Binding a Cereibacter chemotaxis protein with a nanobody

The surface covered by this nanobody was mostly helical, with small hydrophobic side chains lying among charged and polar ones and with loops along its edges. It belongs to a chemotaxis protein from Cereibacter, of which the sequence here may be a single domain. All structures and binding outcomes below were computed, and none was measured.

Target: MSGPQTTPLRVVLERLAVQLDRLAAMSGEIEEAVGHDIAAAGGRLGGGEILQSLDDLVQSLAGLTAYVGRLGQDMGMEPMVNIHDAVAAVRQRSLATALAGQECERVESGSADFF

Starting nanobody: QVQLQESGGGLVQAGGSLRLSCAVSGSGFDIIEMDWYRQAPGKQRELVASLFVGGNTKYADSVKGRFTITRDNAKNTVYLQMNSLKPEDTAVYYCHAKAIPPYGDDEYYDYWGQGTQVTVSS

A model of the two together, with the target as the first chain:
């Protein structure tokens, strides 16, 4: 009777780690591109604080990815959790879909993605 | 569908080094683990190295300190650096991916490459 509404917490964490890994990679690409633009301008853009903030973002996402990945890796298939409300809180449709892993009722045509 | 293509195998003398590559392509699946397996003639396929989402790695005892698994996200490629090679490392090496479909149930899928031969001469 406990049904398909629940997901192993391990799988939840693994899905989250995948998304964090993608964000870490994306942020690293942005940092590299911004660094190239600043160097090409000979430092005239004054972007040192932005580069420092980007470095902090990259390191934070990498750290979160490692943390969540290790938690998921160390778990078995219990405990089980209900992810419905957590997924519903995610406004970005593509991210919500990735985190859910299963078909949920989706935004109708003409609807905004602002749950 | 995940597709895996190994390369970099060959003949090498004992004590030498090789780097295997596994090019990852395809879409629709989230990969959470990349592995290298090997199979010597007449032996069972054995796990050699694993790389997990988040960066953790694990190695078979027989290769610890000699082999290193890494990932290059820009090239979507996983590597196995094999140093201090021994004749007992001779095998076909297979790349393996463990994946969760983005819209499926909680079932993992396994994908395998075709394998690349590594031969270590004494």

Numbering runs sequentially along each chain and follows no antibody scheme. In the starting model, the binder's CDR1 placed Asp30 against target Val18 and Arg22, and Ile32 against Glu14. From CDR2, Val53 covered target Ala17 and Val18, while Phe52 and Asn56 met the helix bearing Arg70 and Gln73. From CDR3, Ile100 and Tyr108 flanked target Glu14, and framework Arg71 paired with target Asp21. Each variant changed the binder and was compared with the reference, the best design up to that point.

With aspartate in place of Asn56 in CDR2 and arginine in place of Asp105 in CDR3, the first variant was expected to be a weaker binder. Asn56 had lain against target Arg70 and Gln73, hydrogen bonding to both. Aspartate formed a salt bridge with Arg70 but gave up Gln73, while binder Arg105 only grazed target Arg15. Losing Gln73 may have outweighed new CDR3 contacts with target Gln102 and Glu103, though the changes were not separated.

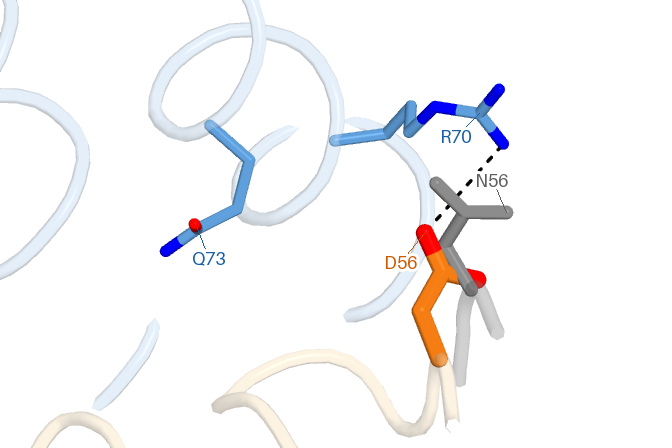
Aspartate in place of Asn56 near target Arg70 and Gln73, with the old side chain gray, the new one orange and target residues blue. Throughout, dashed lines are the polar contacts of just the one model drawn; the text counts only contacts that most of the models share.

Arginine in place of Asn56 was predicted to diminish binding sharply. The model could no longer place the binder reliably. A long, positive side chain facing target Arg70 would plausibly be repelled where the small, neutral amide had made hydrogen bonds.

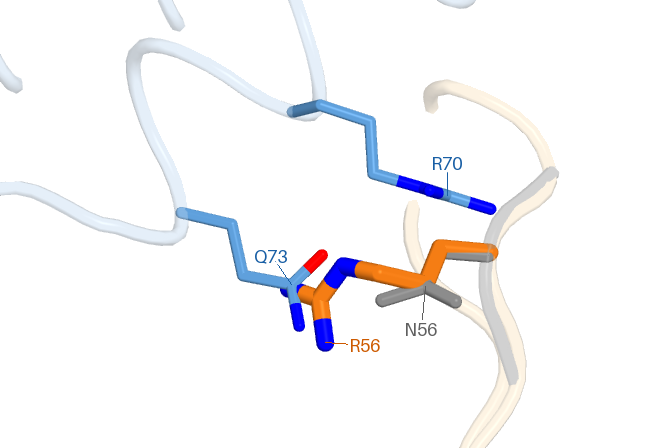
Arginine in place of Asn56, laid onto the earlier pose, with target Arg70 and Gln73.

Histidine in place of Asp30, together with phenylalanine in place of Tyr103 in CDR3, made the modelled interface deteriorate greatly. No dependable arrangement emerged. Binder Tyr103 had only brushed target Gly101 and Gln102, so removing Asp30's salt bridge to target Arg22 was the likelier cause, though unproven.

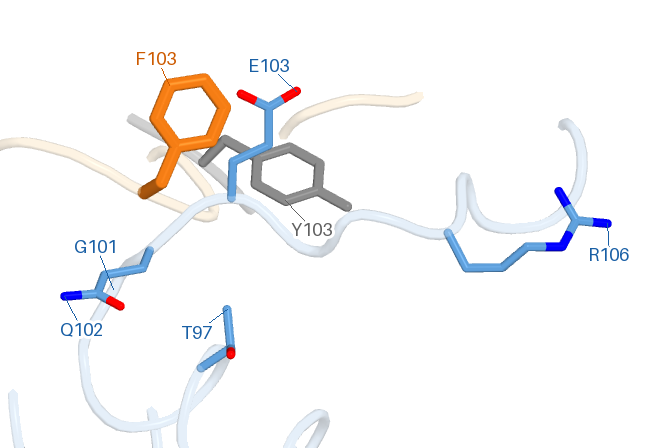
Phenylalanine in place of Tyr103, with target Gly101, Gln102 and Glu103.

Tyrosine in place of Asp30, made alone, was also expected to give a much weaker binder. Its position on the target was uncertain. A bulky, neutral ring cannot replace a salt bridge to target Arg22 and may have fitted poorly against Val18.

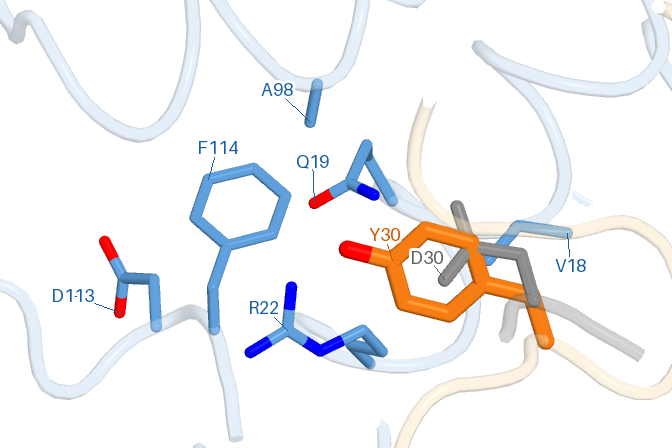
Tyrosine in place of Asp30, with target Val18 and Arg22.

The modelled interface deteriorated severely with leucine in place of Gly54 in CDR2 and glutamate in place of Asp106 in CDR3. Originally Gly54 skimmed target Thr65 and Ala66, and Asp106 skimmed Pro8, but the variant had no trustworthy placement. Leucine may have crowded a spot where glycine let the loop approach the helix, although glutamate could have contributed.

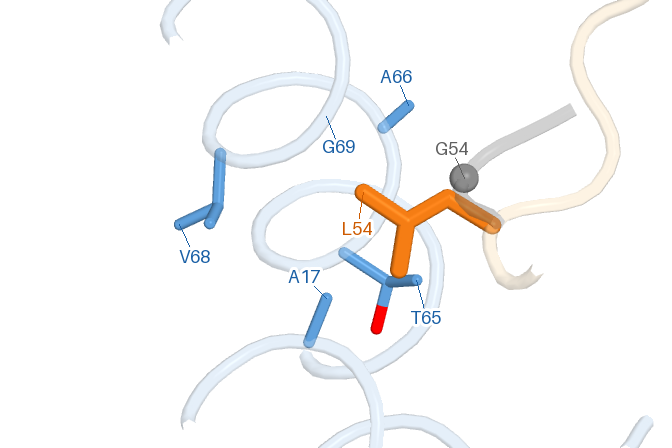
Leucine in place of Gly54, with target Thr65, Ala66 and Gly69.

Tyrosine in place of Pro102 and asparagine in place of Asp106, both in CDR3, were predicted to boost binding. Where Asp106 had hardly reached target Pro8, asparagine rested against Val11 and hydrogen bonded to Arg15, and binder Ile100 also gained Val11. A neutral amide may sit more easily beside a hydrophobic valine than a carboxylate does. Binder Tyr102, like the proline, made only glancing contacts, now with target Ala112 and Asp113 as well as Gly101. Neither change was tested alone, and both were carried into the new reference.

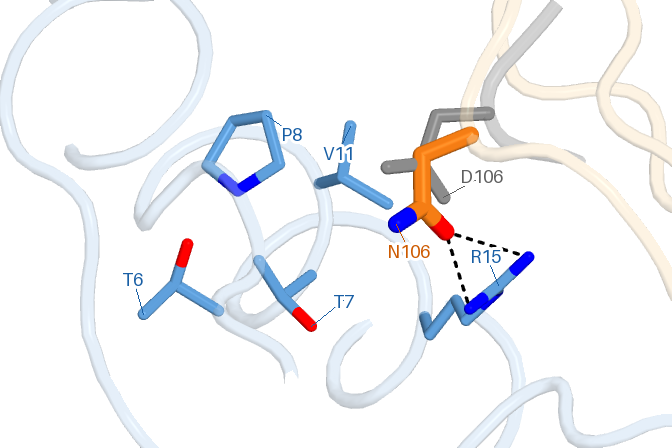
Asparagine in place of Asp106, with target Pro8, Val11 and Arg15.

Aspartate in place of Tyr102 left predicted binding about the same, and the reference was kept. The aspartate made only light contacts, with target Arg15, Thr97, Gly101 and Gln102, suggesting that the ring was not essential.

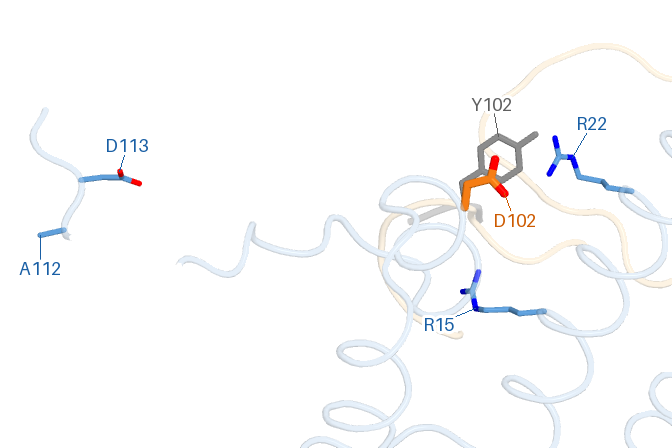
Aspartate in place of Tyr102, with target Arg15, Ala112 and Asp113.

A much weaker binder was expected from serine in place of Gly54. Serine pressed against target Ala66 and Gly69 and hydrogen bonded to Gln73, but binder Asn56 lost its packing with Gln73, and binder Tyr108 lost target Met77. Even a small side chain here apparently disturbed its neighbours' fit by more than a new hydrogen bond could repay.

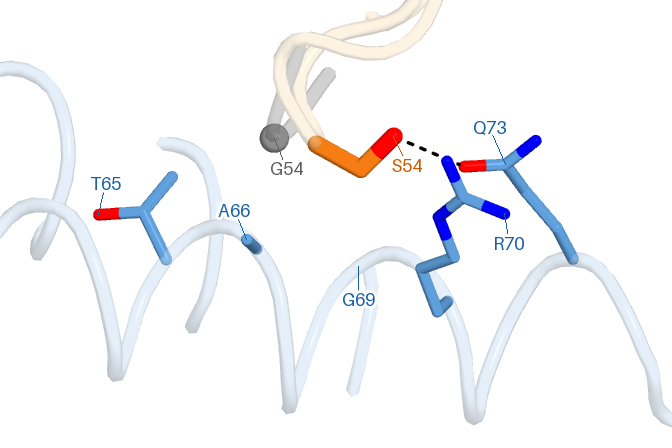
Serine in place of Gly54, with target Ala66, Gly69 and Gln73.

Threonine in place of Ser27 in CDR1 made no appreciable difference to the modelled interface and was not adopted. Serine had lightly touched target Ala112, and threonine had no lasting contact, as would suit a peripheral position.

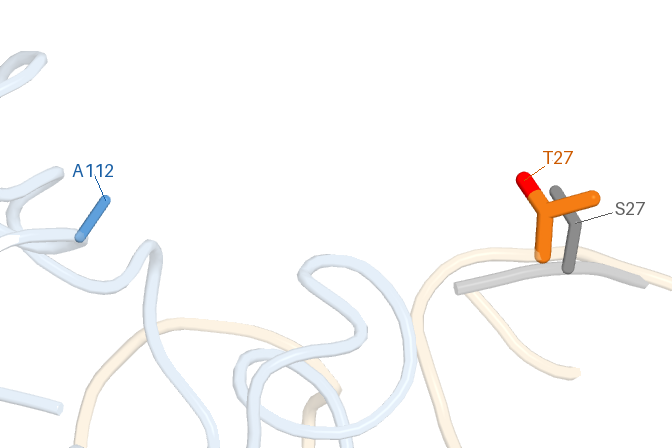
Threonine in place of Ser27, with target Ala112.

With glutamine in place of Asn56 and methionine in place of Tyr102, predicted binding held level, so the reference stayed. Glutamine remained against target Arg70 but lost Gln73, and methionine was as loosely engaged as tyrosine had been. A new backbone hydrogen bond between binder Asp105 and target Arg15 may have compensated. Either way, losing Gln73 from position 56 did not always carry a net cost.

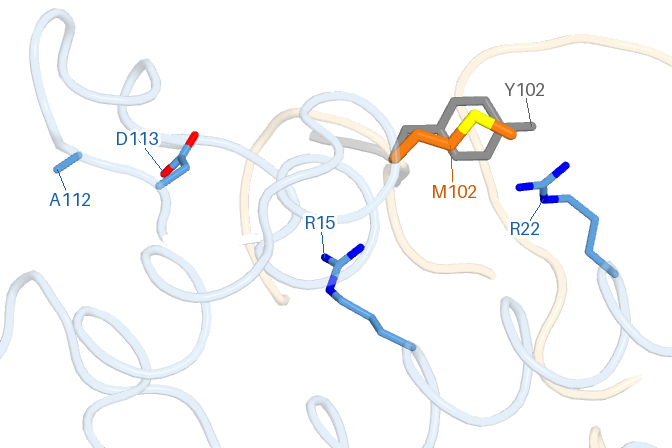
Methionine in place of Tyr102, with target Arg15, Ala112 and Asp113.

Phenylalanine in place of Asp30 was predicted to diminish binding greatly. The model found no reliable way to seat this variant. In the current reference Asp30 lay against target Val18 without a salt bridge, so its small size or polarity probably mattered beyond any one charge pair.

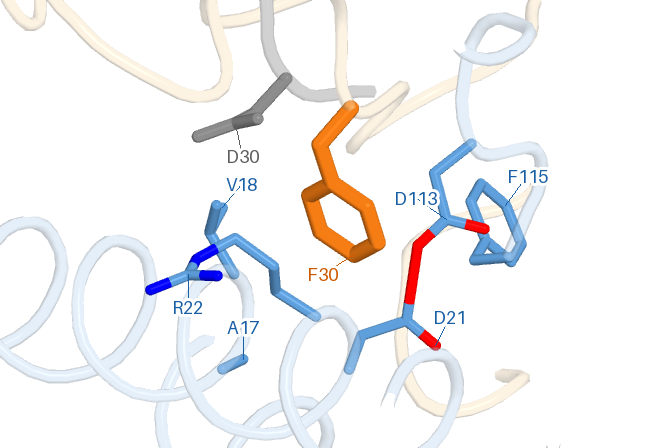
Phenylalanine in place of Asp30, with target Val18, Asp21 and Arg22.

Isoleucine in place of Ser27 was expected to bind about as well as the reference, and was set aside. Like threonine, it lost the faint contact with target Ala112 and found no other, so its hydrophobic bulk apparently had nothing to cover.

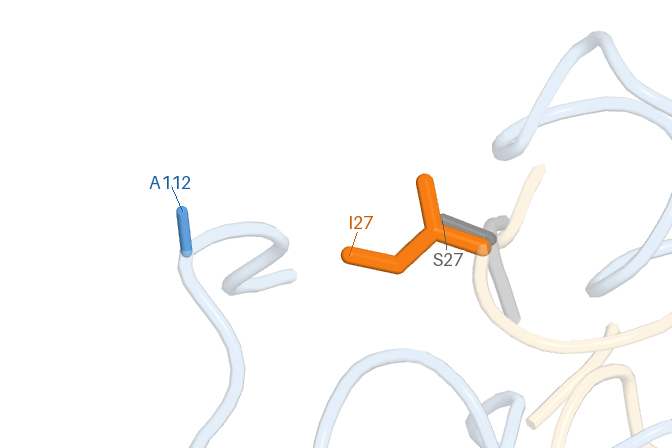
Isoleucine in place of Ser27, with target Ala112.

Leucine in place of Lys58 in CDR2 caused the modelled interface to deteriorate badly. The binder's placement became uncertain, although lysine had made only a marginal contact with target Gln73. The contacts did not explain so large a loss.

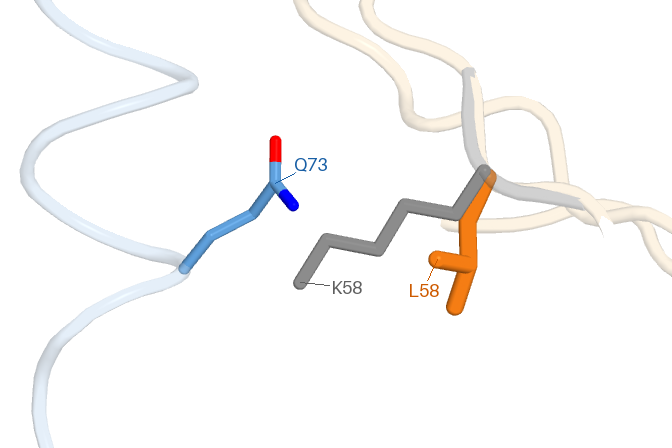
Leucine in place of Lys58, laid onto the earlier pose, with target Gln73.

Valine in place of Phe52, combined with leucine in place of Gly54, was expected to make a far weaker binder. The nanobody moved on the target, bringing its Leu54 against target Leu13, Glu14 and Val68. Valine kept none of phenylalanine's contact with target Gln73, and binder Asn56 lost its packing with Arg70 and Gln73. The new hydrophobic contacts seemed a poor exchange for the original CDR2 fit, though each change's share was unknown.

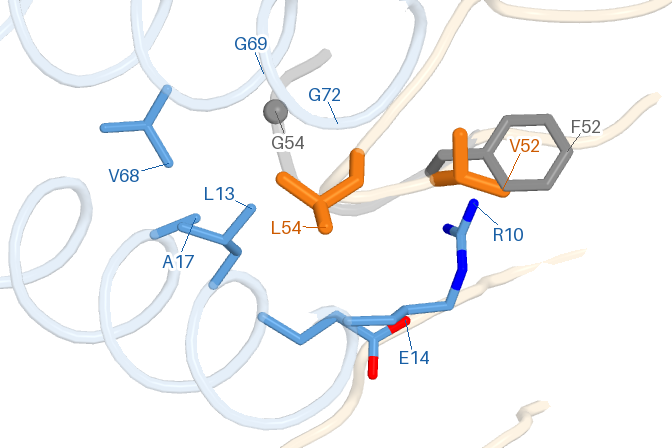
Leucine in place of Gly54 and valine in place of Phe52, with the old binder laid onto the new pose, near target Leu13, Glu14 and Val68.

Predicted binding was essentially unchanged by tryptophan in place of Tyr103, and the reference stood. By now the tyrosine lay against target Thr97, Gln102 and Glu103. Tryptophan merely brushed Gly101, and the backbone hydrogen bond from binder Pro101 to target Arg15 disappeared. The contacts did not show why these losses cost so little.

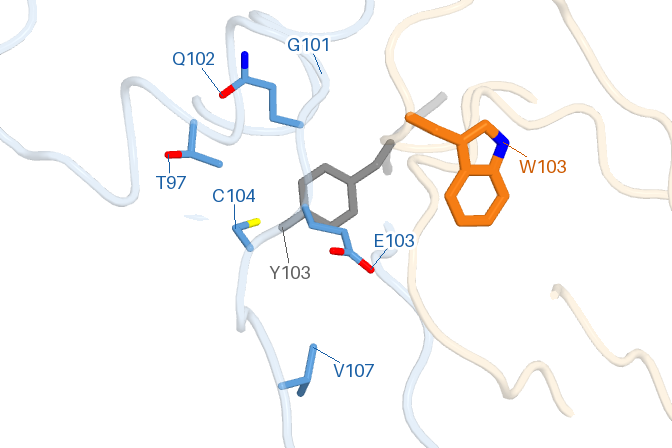
Tryptophan in place of Tyr103, with target Thr97, Gly101, Gln102 and Glu103.

The modelled interface improved with aspartate in place of Tyr103, which became part of the reference. The smaller residue stayed against target Gln102 and Glu103, made a backbone-to-backbone hydrogen bond with Gly101, and hydrogen bonded to the backbone of Glu103. Binder Tyr102 settled onto the same loop, binder Asp30 gained a salt bridge with target Arg15, and binder Lys98 no longer lay near the like-charged target Arg10. This closer fit presumably outweighed placing a carboxylate near that of target Glu103.

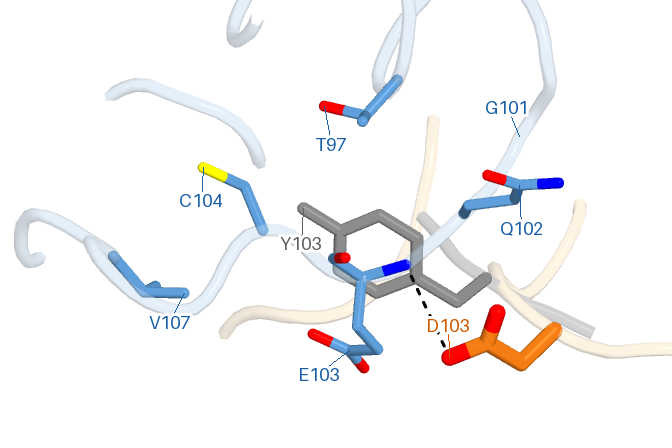
Aspartate in place of Tyr103, with target Gly101, Gln102 and Glu103.

Tyrosine in place of Asp30 with methionine in place of Ile32 was predicted to diminish binding steeply. Asp30 had engaged target Arg15 and Val18, and Ile32 had lain on Glu14, but the variant could not be placed with confidence. Tyrosine at 30 had already fared badly alone, so little could be inferred about methionine.

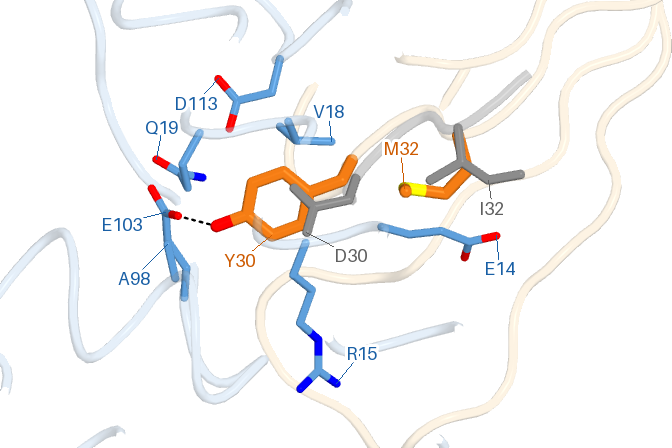
Tyrosine in place of Asp30 and methionine in place of Ile32, with target Glu14, Arg15 and Val18.

The best design overall carried Tyr102, Asp103 and Asn106, all in CDR3. It was expected to be a much stronger binder than the starting nanobody, although its modelled interface was only moderately confident.

Final nanobody: QVQLQESGGGLVQAGGSLRLSCAVSGSGFDIIEMDWYRQAPGKQRELVASLFVGGNTKYADSVKGRFTITRDNAKNTVYLQMNSLKPEDTAVYYCHAKAIPYDGDNEYYDYWGQGTQVTVSS

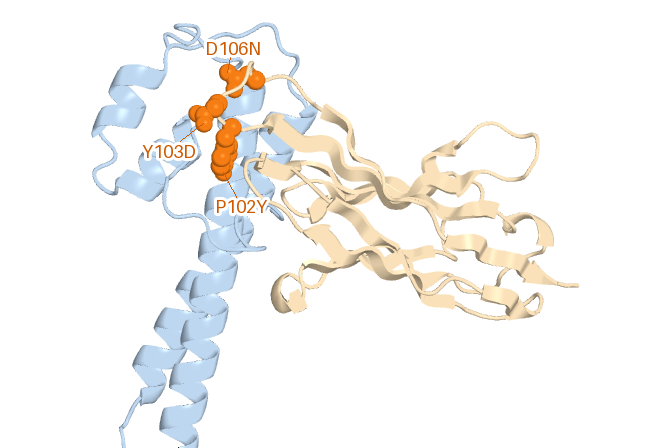
The final complex, with the target pale blue, the binder pale orange and side chains that differ from the start as orange spheres.

For this target, the predictions favor aspartate at binder position 30, beside target Arg15 and Val18, glycine at 54, lysine at 58, and a neutral amide at 56 facing target Arg70. In CDR3 they favor a small acidic residue at 103 that can bond to the target loop's backbone, and asparagine at 106 against target Val11 and Arg15, though that change arose only together with Tyr102. Positions 27 and 102 tolerated varied side chains.

The final model also drew on binder Ile32, Phe52, Val53, Ile100 and Tyr108 for packing along the helices, Arg71 for a salt bridge to target Asp21, and Val24, Met34 and Val78 for hydrophobic contact with target Phe114 and Phe115. None of these was varied alone. The predictions argue against rings at 30, added bulk at 54, arginine at 56 and leucine at 58.